# Designing a minibinder for a DNA methylase domain protein

How can one small protein satisfy exposed backbone groups, greasy side chains and negative charges all at once? That is the problem posed by this site on a DNA methylase adenine-specific domain-containing protein. It offers a strand edge, a largely hydrophobic helix face and acidic loops to an 82-residue minibinder.

Target sequence: MKRDFALIKPNAETGEHEVMTITLFDNPTEADMAARAIYGATAYAKESSQYDVQLPAIVKEGTFYNYKMKELRGEDGKLSFVRVGETPAEYIPTPAEQIAELKKRNEELEEVLDQLVLKSLGGA

Starting binder: QTLELKLDGKKFSDGDEITVIDEDTGEKFRLVRRIEEKRGRKRPAFELRDEDGNKLRQISQVPKDNAEETVYQYLAFFLKNR

Predicted starting complex, target first:
């Protein structure tokens, strides 16, 4: 089963672990080989299939962060981009996790409804 | 080991396609631009397919300012290691 992997290159000047691309691989060993073959010996892969990673992005303390970029237009009409922030990439639950959470919430809602019905019948 | 990529700096649109030729074998492949939509967001992707249209590999995201080089490097890796 192919999964999305981020290929990550540490930037020696900034210390940031930059996400260079996101690609499908069969397994982490294949992804690591690709990272090192393409981006050098310090590069590595991290599975990103359950995170909403949006390039440009980095890895910091084991977590994906998406940069926020602002477009600036200079007086000569040239565009530039400025980093204005970063946010953790959102977790993407699996279908099984989503079903389990919906079942739990439905059970909780049924309990609340049962209590409301009991209060109504009890004639408060 | 050597990949010829006929992009010429052209911007790809959804469904655009180019021929990728493995210079060592002469084998032809199709690189197809796709715009995937996930949770309301459009995400540019590139699919590598054989001549018959079978999907071999996918690059799910590339950097905006270095897309062509990123695609070329990745394809060279895939063709060498297939």
């Amino acid at each position: 089963m192919k999964r999305d992997f981020a290929l990550i290159k540490p930037n020696a000047e900034t210390g940031e672990h930059e996400v260079m691309t996101i690609t499908l691989f069969d397994n982490p060993t294949e992804a690591d080989m690709a990272a090192r073959a393409i981006y050098g010996a310090t590069a590595y892969a991290k599975e990103s299939s359950q995170y909403d990673v949006q390039l440009p992005a980095i890895v910091k303390e084991g977590t994906f962060y998406n940069y926020k970029m602002k477009e600036l237009r200079g007086e000569d009409g040239k565009l530039s981009f400025v980093r204005v922030g970063e946010t953790p990439a959102e977790y993407i639950p699996t279908p099984a996790e989503q079903i389990a959470e919906l079942k739990k919430r439905n059970e909780e809602l049924e309990e609340v409804l049962d209590q409301l019905v009991l209060k109504s019948l009890g004639g408060a | 080991q050597t990949l010829e990529l006929k992009l010429d700096g052209k911007k790809f649109s959804d469904g655009d396609e180019i021929t990728v030729i493995d210079e060592d074998t002469g084998e032809k492949f199709r690189l197809v631009r796709r715009i995937e939509e996930k949770r309301g967001r459009k995400r540019p992707a590139f699919e590598l397919r054989d001549e018959d249209g079978n999907k071999l590999r996918q690059i799910s995201q590339v950097p905006k300012d270095n897309a062509e080089e990123t695609v070329y490097q990745y394809l060279a890796f895939f063709l060498k290691n297939r």

Every structure and outcome described here is computed, and none is measured. Each step makes substitutions in the running best and is compared with it.

## The helix face and the strand beside it

Step 1. What does I59Y/F77Y/F78I do? Binder I59 rests on target T23, F77 covers target M33, A34, A37 and I38, and F78 has no steady partner.

Prediction: The design ranks far lower, with no reliable binding arrangement. A hydroxyl at 77 may suit this nonpolar patch poorly, but the three substitutions cannot be separated.

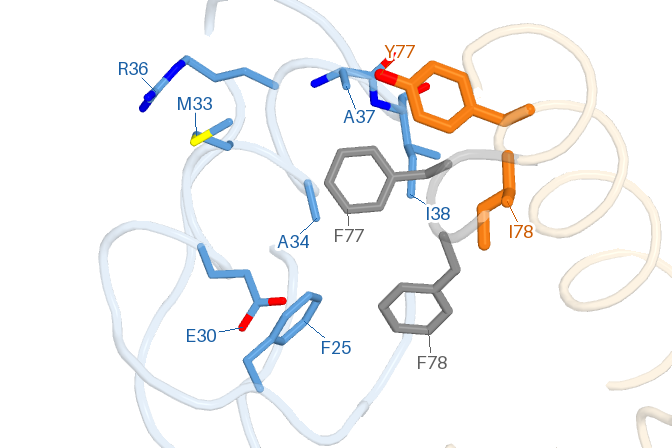
F77Y/F78I overlaid on the earlier pose near target F25, M33, A34, A37 and I38, with old side chains gray, new ones orange and target residues blue. Dashes in these pictures mark polar contacts in a single prediction; the text goes by what most predictions agree on, which may be fewer bonds.

Step 2. Binder Q73, on the helix, leans against target I38. How does Q73T fare?

Prediction: The modelled interaction gets much weaker, and the binder's placement becomes uncertain. Threonine is shorter and branches near the backbone, so it may fail to reach I38 or may unsettle the helix.

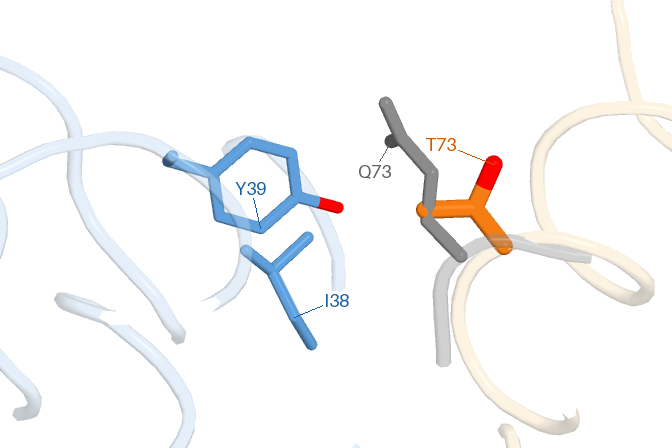
Q73T with target I38 and Y39.

Step 3. What follows from R43N/Q58W/F77Y? Binder R43 forms a salt bridge with target D52, Q58 pairs its backbone with target L24, and F77 covers the target helix.

Prediction: Predicted affinity is far lower, and no convincing complex forms. F77Y recurs from step 1, though the lost charge or the bulky tryptophan could equally be responsible.

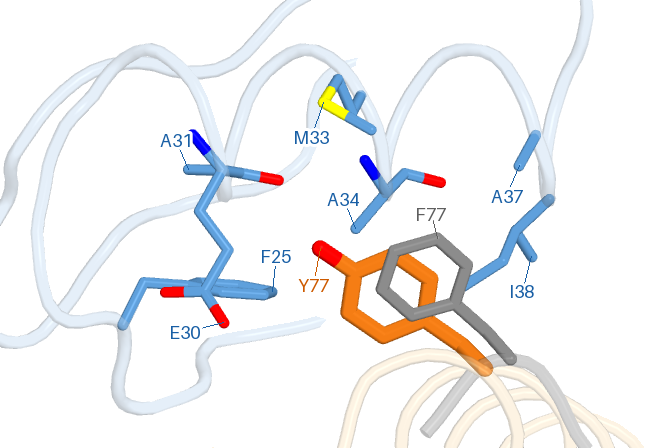
F77Y overlaid on the earlier pose near target M33, A34, A37 and I38.

Step 4. Binder R57 places its positive charge near target K2. What happens with R57F?

Prediction: The design ranks higher and becomes the running best. F57 finds no steady partner, but binder I59 and Y74 now touch target T21, Y74 with a hydrogen bond. Relief of repulsion is a plausible cause, since the arginine has no compensating salt bridge in the starting design.

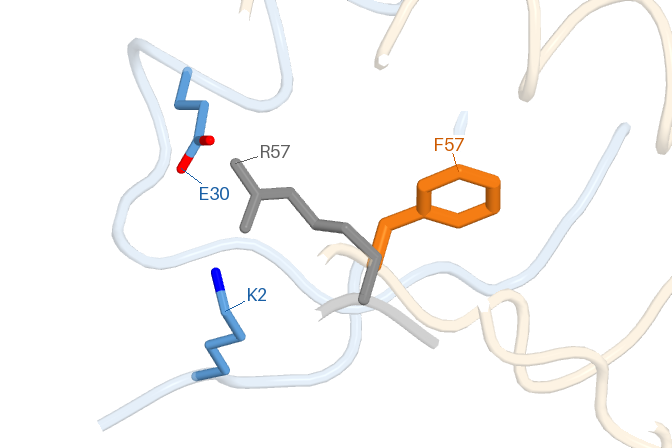
R57F with target K2 and E30.

## The acidic loops and the central strand

Step 5. How does the binder respond to K38N/R39L/F77I/F78Q? Its K38 grazes the target around D4 and I92, while R39 touches target I92 and pairs with D52 and E90. F77 meets the target helix, and F78 now lies on target T23 and F25.

Prediction: The modelled interaction gets far weaker, leaving no dependable pose. Removing positive charges and aromatic rings together probably undermines both flanks of the interface.

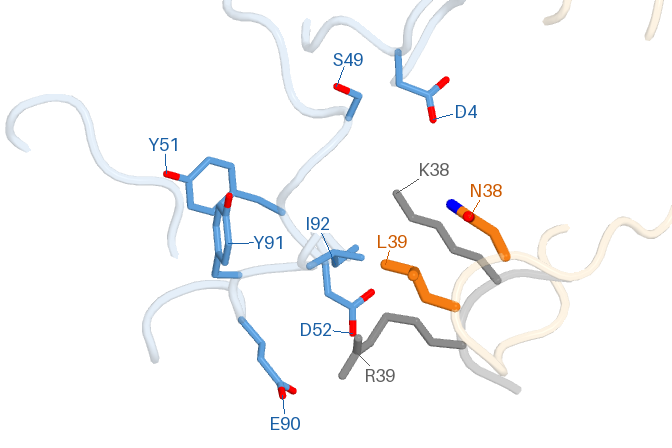
R39L/K38N overlaid on the earlier pose near target D4, D52, E90 and I92.

Step 6. Binder Y74 touches target L7, T21, T23, I38 and Y39, hydrogen-bonding to T21 and Y39. What does Y74H change?

Prediction: The rank is essentially unchanged, and Y74 stays. Histidine still touches target T21, T23 and I38 and hydrogen-bonds to T23, while binder F77 regains target M33. Tyrosine's particular hydrogen bonds seem dispensable.

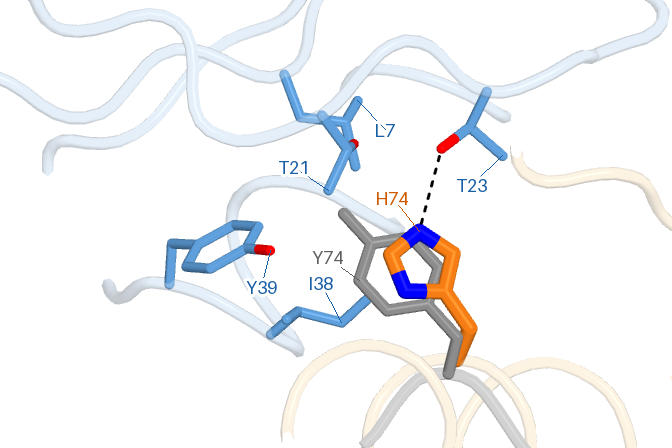
Y74H with target L7, T21, T23, I38 and Y39.

Step 7. What comes of S60Y/Q61N/V62L? Binder S60 and Q61 both pair their backbones with target I22. S60 also hydrogen-bonds to target D4, Q61 reaches the backbone of target V53 and L55, and V62 brushes L55.

Prediction: Predicted affinity falls sharply, with no settled complex. Tyrosine may crowd the paired strands, and asparagine may be too short to bridge to the target loop.

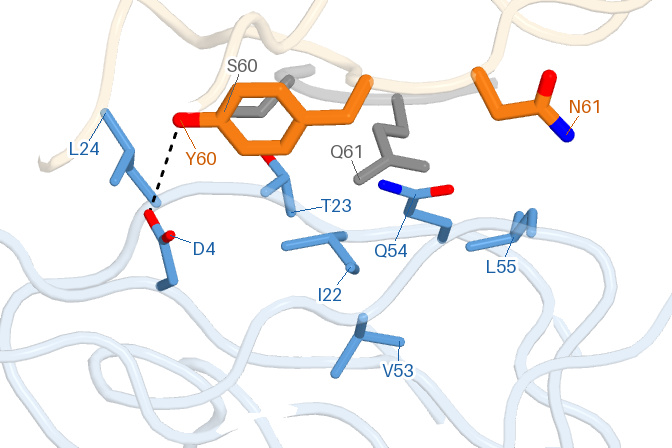
S60Y/Q61N with target D4, I22, V53 and L55.

Step 8. Where does K38E/R39S/Q61E/Q73E lead? Binder K38 and R39 face the target's acidic loops, Q61 links target I22 to V53 and L55, and Q73 meets target I38.

Prediction: The variant ranks far lower and cannot be placed reliably. Added negative charge is likely unwelcome near acidic residues, and glutamate lacks the amide with which Q61 can donate hydrogen bonds.

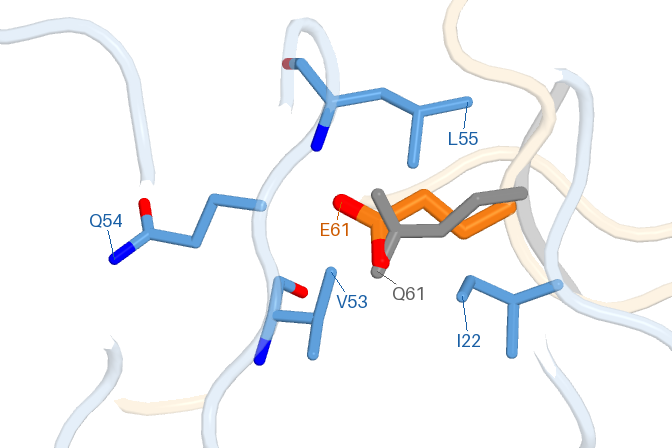
Q61E overlaid on the earlier pose near target I22, V53, Q54 and L55.

Step 9. Binder Q61 nestles against target I22 and L55 and hydrogen-bonds to the V53 and L55 backbone. What about Q61Y alone?

Prediction: The modelled interaction gets much weaker, and no clear pose survives. This isolates position 61 as sensitive. Glutamine's length and amide probably both matter, which would also fit the asparagine and glutamate variants.

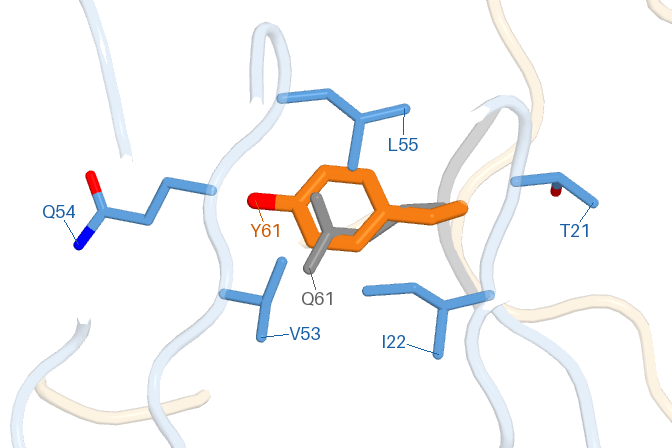
Q61Y with target T21, I22, V53 and L55.

Step 10. How does R39K/R41H/I59L/S60P turn out? Binder R39 and R41 both pair with target D52, R39 also with E90. I59 touches target T21, and S60 bonds to target D4 and the I22 backbone.

Prediction: Predicted affinity is much lower, without a credible complex. Proline has no backbone NH for strand pairing and histidine is mostly uncharged, so either could contribute.

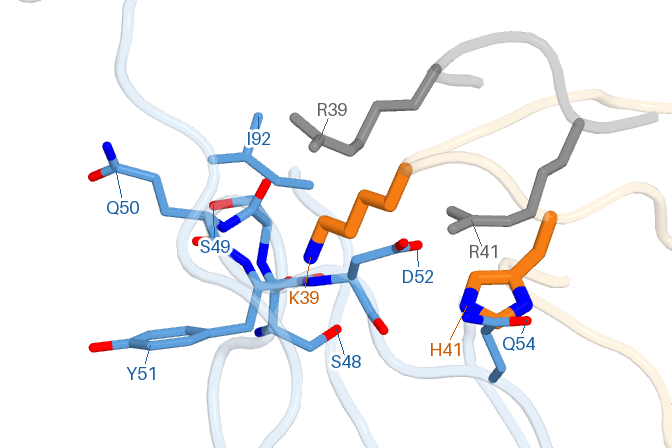
R39K/R41H overlaid on the earlier pose near target D52, Q54 and I92.

## Where the binder's helix and sheet meet the target

Step 11. What is the effect of R33M/S60N/Y74L? Binder R33 has no steady target contact, S60 bonds to target D4 and I22, and Y74 spans the target from L7 and T21 to Y39.

Prediction: The modelled interaction gets stronger, and all three substitutions enter the running best. M33 of the binder stays out of contact, N60 keeps the backbone pairing with target I22, and L74 touches target T23 and I38. Elsewhere, binder R43 gains a salt bridge to target D4 and Q61 a hydrogen bond to target T21, while binder R39 loses target E90 and F77 loses target I38. Leucine may let the helix settle differently, but no single substitution can be credited.

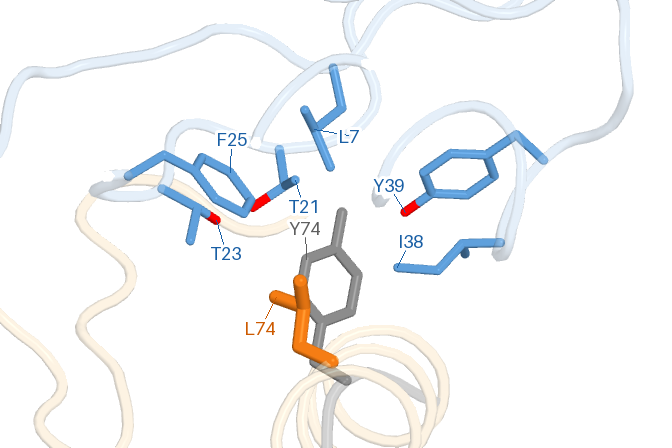
Y74L with target T21, T23, I38 and Y39.

Step 12. Binder E17 has no steady partner, R43 pairs with target D4, and F77 touches target E30, M33 and A34. What does E17S/R43P/F77W bring?

Prediction: The design ranks about level and is not kept. S17 and P43 make no steady target contact, while W77 reaches target F25, E30, A34 and I38. The patch apparently accepts a larger ring, though its gains could be masking the lost salt bridge.

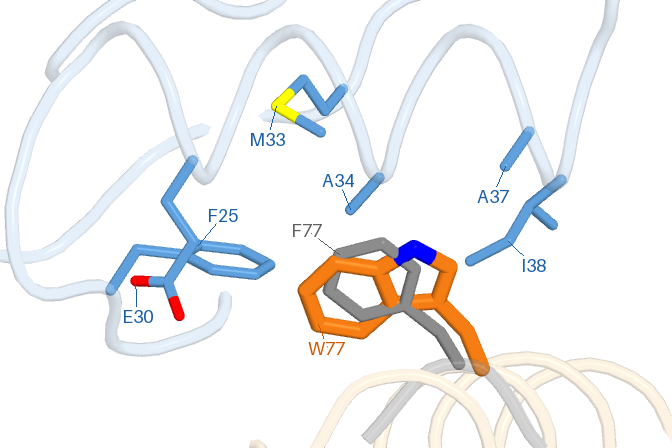
F77W with target F25, E30, A34 and I38.

Step 13. Binder E51 sits in a loop with no steady target contact. What does the charge reversal E51K do?

Prediction: Predicted affinity holds steady, and E51 remains. Lysine finds no partner either, suggesting that charge matters little this far from the target.

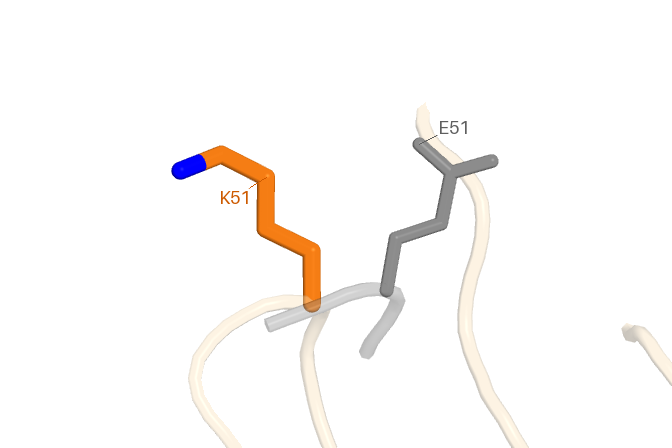
E51K, with no target residue close enough to draw.

Step 14. How does R43K/Q61N/L74F compare? Binder R43 pairs with target D4, Q61 engages target T21, I22, Q54 and L55, and L74 touches target T23 and I38.

Prediction: It ranks far lower, with the binder's position unresolved. Position 43 has tolerated losing its charge and 74 has held other rings, so the shorter side chain at 61 is the likeliest cause, though it is not isolated.

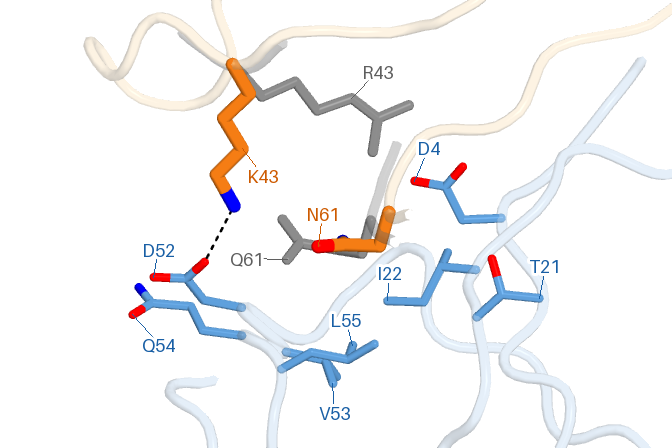
Q61N/R43K with target D4, I22, V53 and L55.

Step 15. What results from L5F/R43Q/R49Y/F57R? Binder L5, R49 and F57 have no steady target partners, and R43 pairs with target D4.

Prediction: Predicted affinity is higher, making this the running best. Binder F5 and Y49 make no steady target contact, and Q43 hydrogen-bonds to target Q54. Binder R39 regains target D52, and R41 trades target E90 and I92 for Q54. The restored R57 again lies near target K2 but now forms a salt bridge with target E30, which may offset the repulsion suspected in step 4. The gain belongs to the four substitutions together.

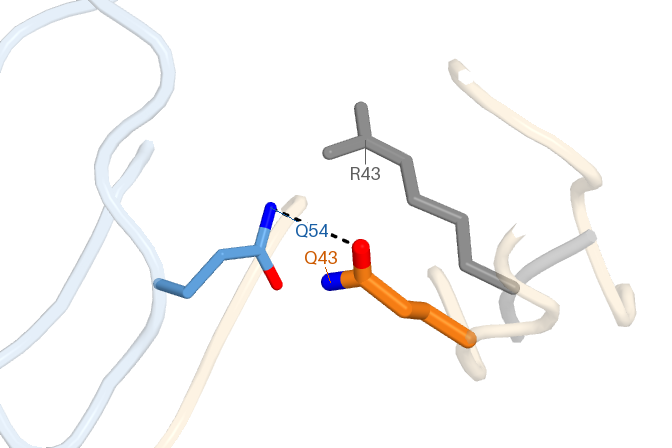
R43Q with target Q54, the old binder overlaid on the new pose.

## The nonpolar patch and the rim

Step 16. Binder Q73 meets target I38, F77 covers target M33, A34 and A37, and F78 lies on target T23 and F25. What happens with Q73R/F77L/F78M?

Prediction: The modelled interaction gets far weaker, although a pose remains. R73 touches target I38 and hydrogen-bonds to its backbone, L77 shifts from target M33 toward I38, and M78 has no steady contact. Broad rings may cover this surface better than aliphatic chains.

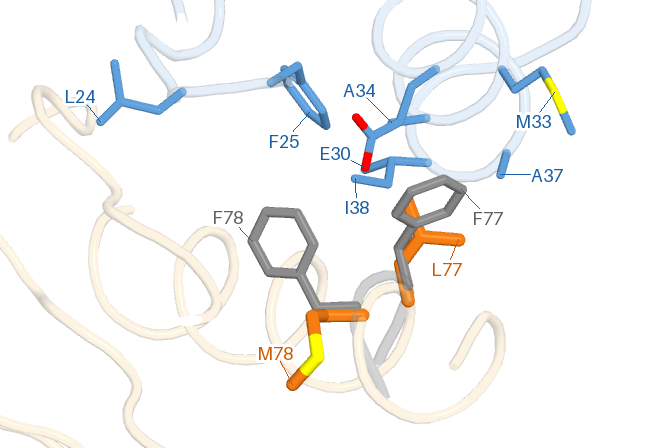
F77L/F78M with target F25, M33, A34, A37 and I38.

Step 17. What does I59P/T70I/F78R do? Binder I59 skims target T21 to T23, T70 grazes target M20, T21 and Y39, and F78 rests on target T23 and F25.

Prediction: The rank drops steeply, and no trustworthy pose emerges. Proline could distort the pairing strand, and arginine would bring a charge up against target F25.

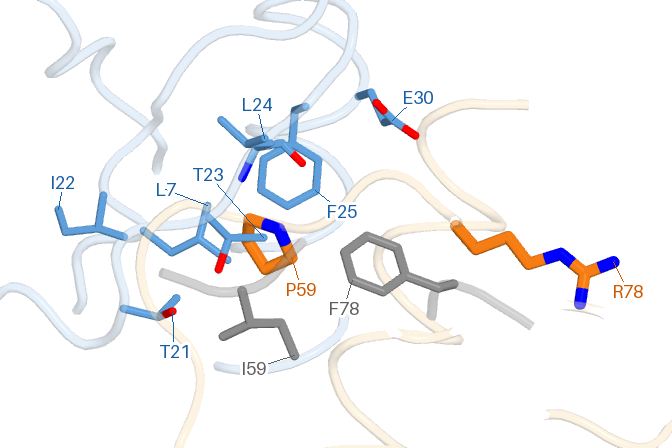
F78R/I59P overlaid on the earlier pose near target T21, I22, T23 and F25.

Step 18. Binder K38 lightly touches target D4, while F77 and F78 cover the target helix and F25. How does K38D/F77I/F78L fare?

Prediction: Predicted affinity is far lower, though the binder still docks. D38 sits near the like-charged target D52, I77 touches target A34, A37 and I38, and L78 keeps target F25 but loses T23. Repulsion and reduced aromatic cover may both contribute.

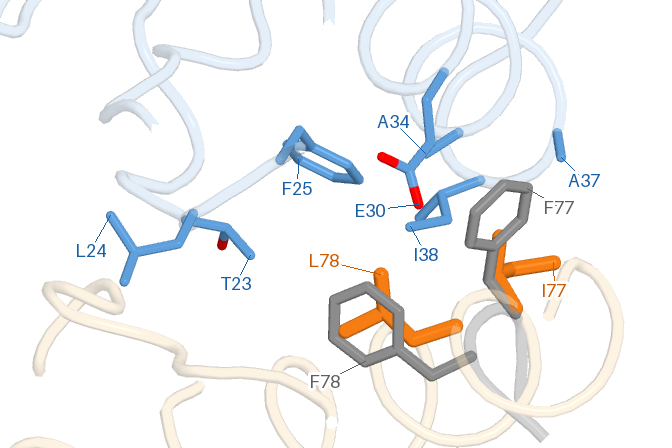
F77I/F78L with target T23, F25, A34, A37 and I38.

Step 19. What follows from R39Y/R41Y/V62M/F78M? Binder R39 pairs with target D52 and E90, and R41 with D52. V62 brushes target M20, T21 and L55, and F78 lies on target T23 and F25.

Prediction: The modelled interaction gets much weaker, with no well-defined complex. Tyrosines cannot replace the salt bridges, and losing the ring at 78 may add to the cost.

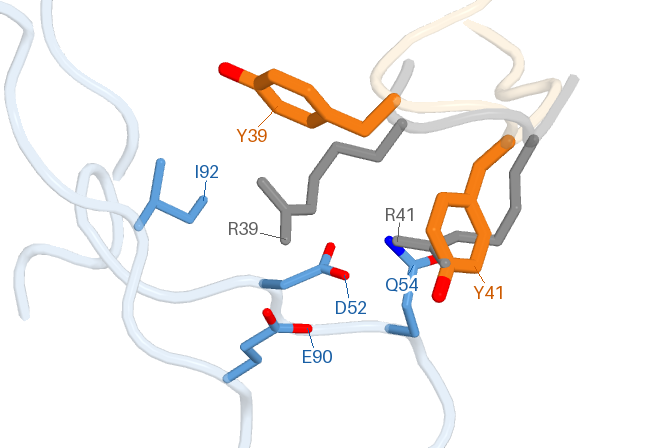
R39Y/R41Y overlaid on the earlier pose near target D52, Q54, E90 and I92.

## What this target wants

The overall best comes from step 15. It carries L5F/R33M/R43Q/R49Y/S60N/Y74L, with position 57 back to arginine. It ranks far higher than the start, and its interface is predicted with confidence.

Final binder: QTLEFKLDGKKFSDGDEITVIDEDTGEKFRLVMRIEEKRGRKQPAFELYDEDGNKLRQINQVPKDNAEETVYQLLAFFLKNR

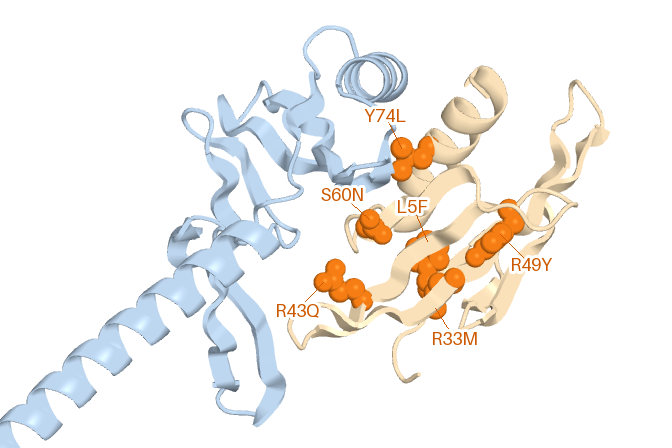
The final complex, with the target pale blue, the binder pale orange and side chains that differ from the start as orange spheres.

The predictions favor a binder strand that pairs with the target's edge, Q58 with target L24 and positions 60 and 61 with target I22. Serine or asparagine serves at 60, within reach of target D4. Glutamine is favored at 61, where it can bond to the backbone of target V53 and L55.

On the binder helix, they favor glutamine at 73 against target I38, an aromatic ring at 77 over target M33, A34 and A37, and phenylalanine at 78 against target T23 and F25. Position 74 is more permissive, accepting tyrosine, histidine or leucine.

At the rim, they favor binder R39 and R41 facing target D52, with R39 also reaching E90. Position 43 need not be charged, and arginine at 57 appears acceptable when it can pair with target E30.

The clearest things to avoid are Q61Y and Q73T, each of which alone sharply lowers predicted affinity. Evidence from combined substitutions also argues against proline in the pairing strand, acidic residues facing the target's acidic loops, and giving up the rings at 77 and 78.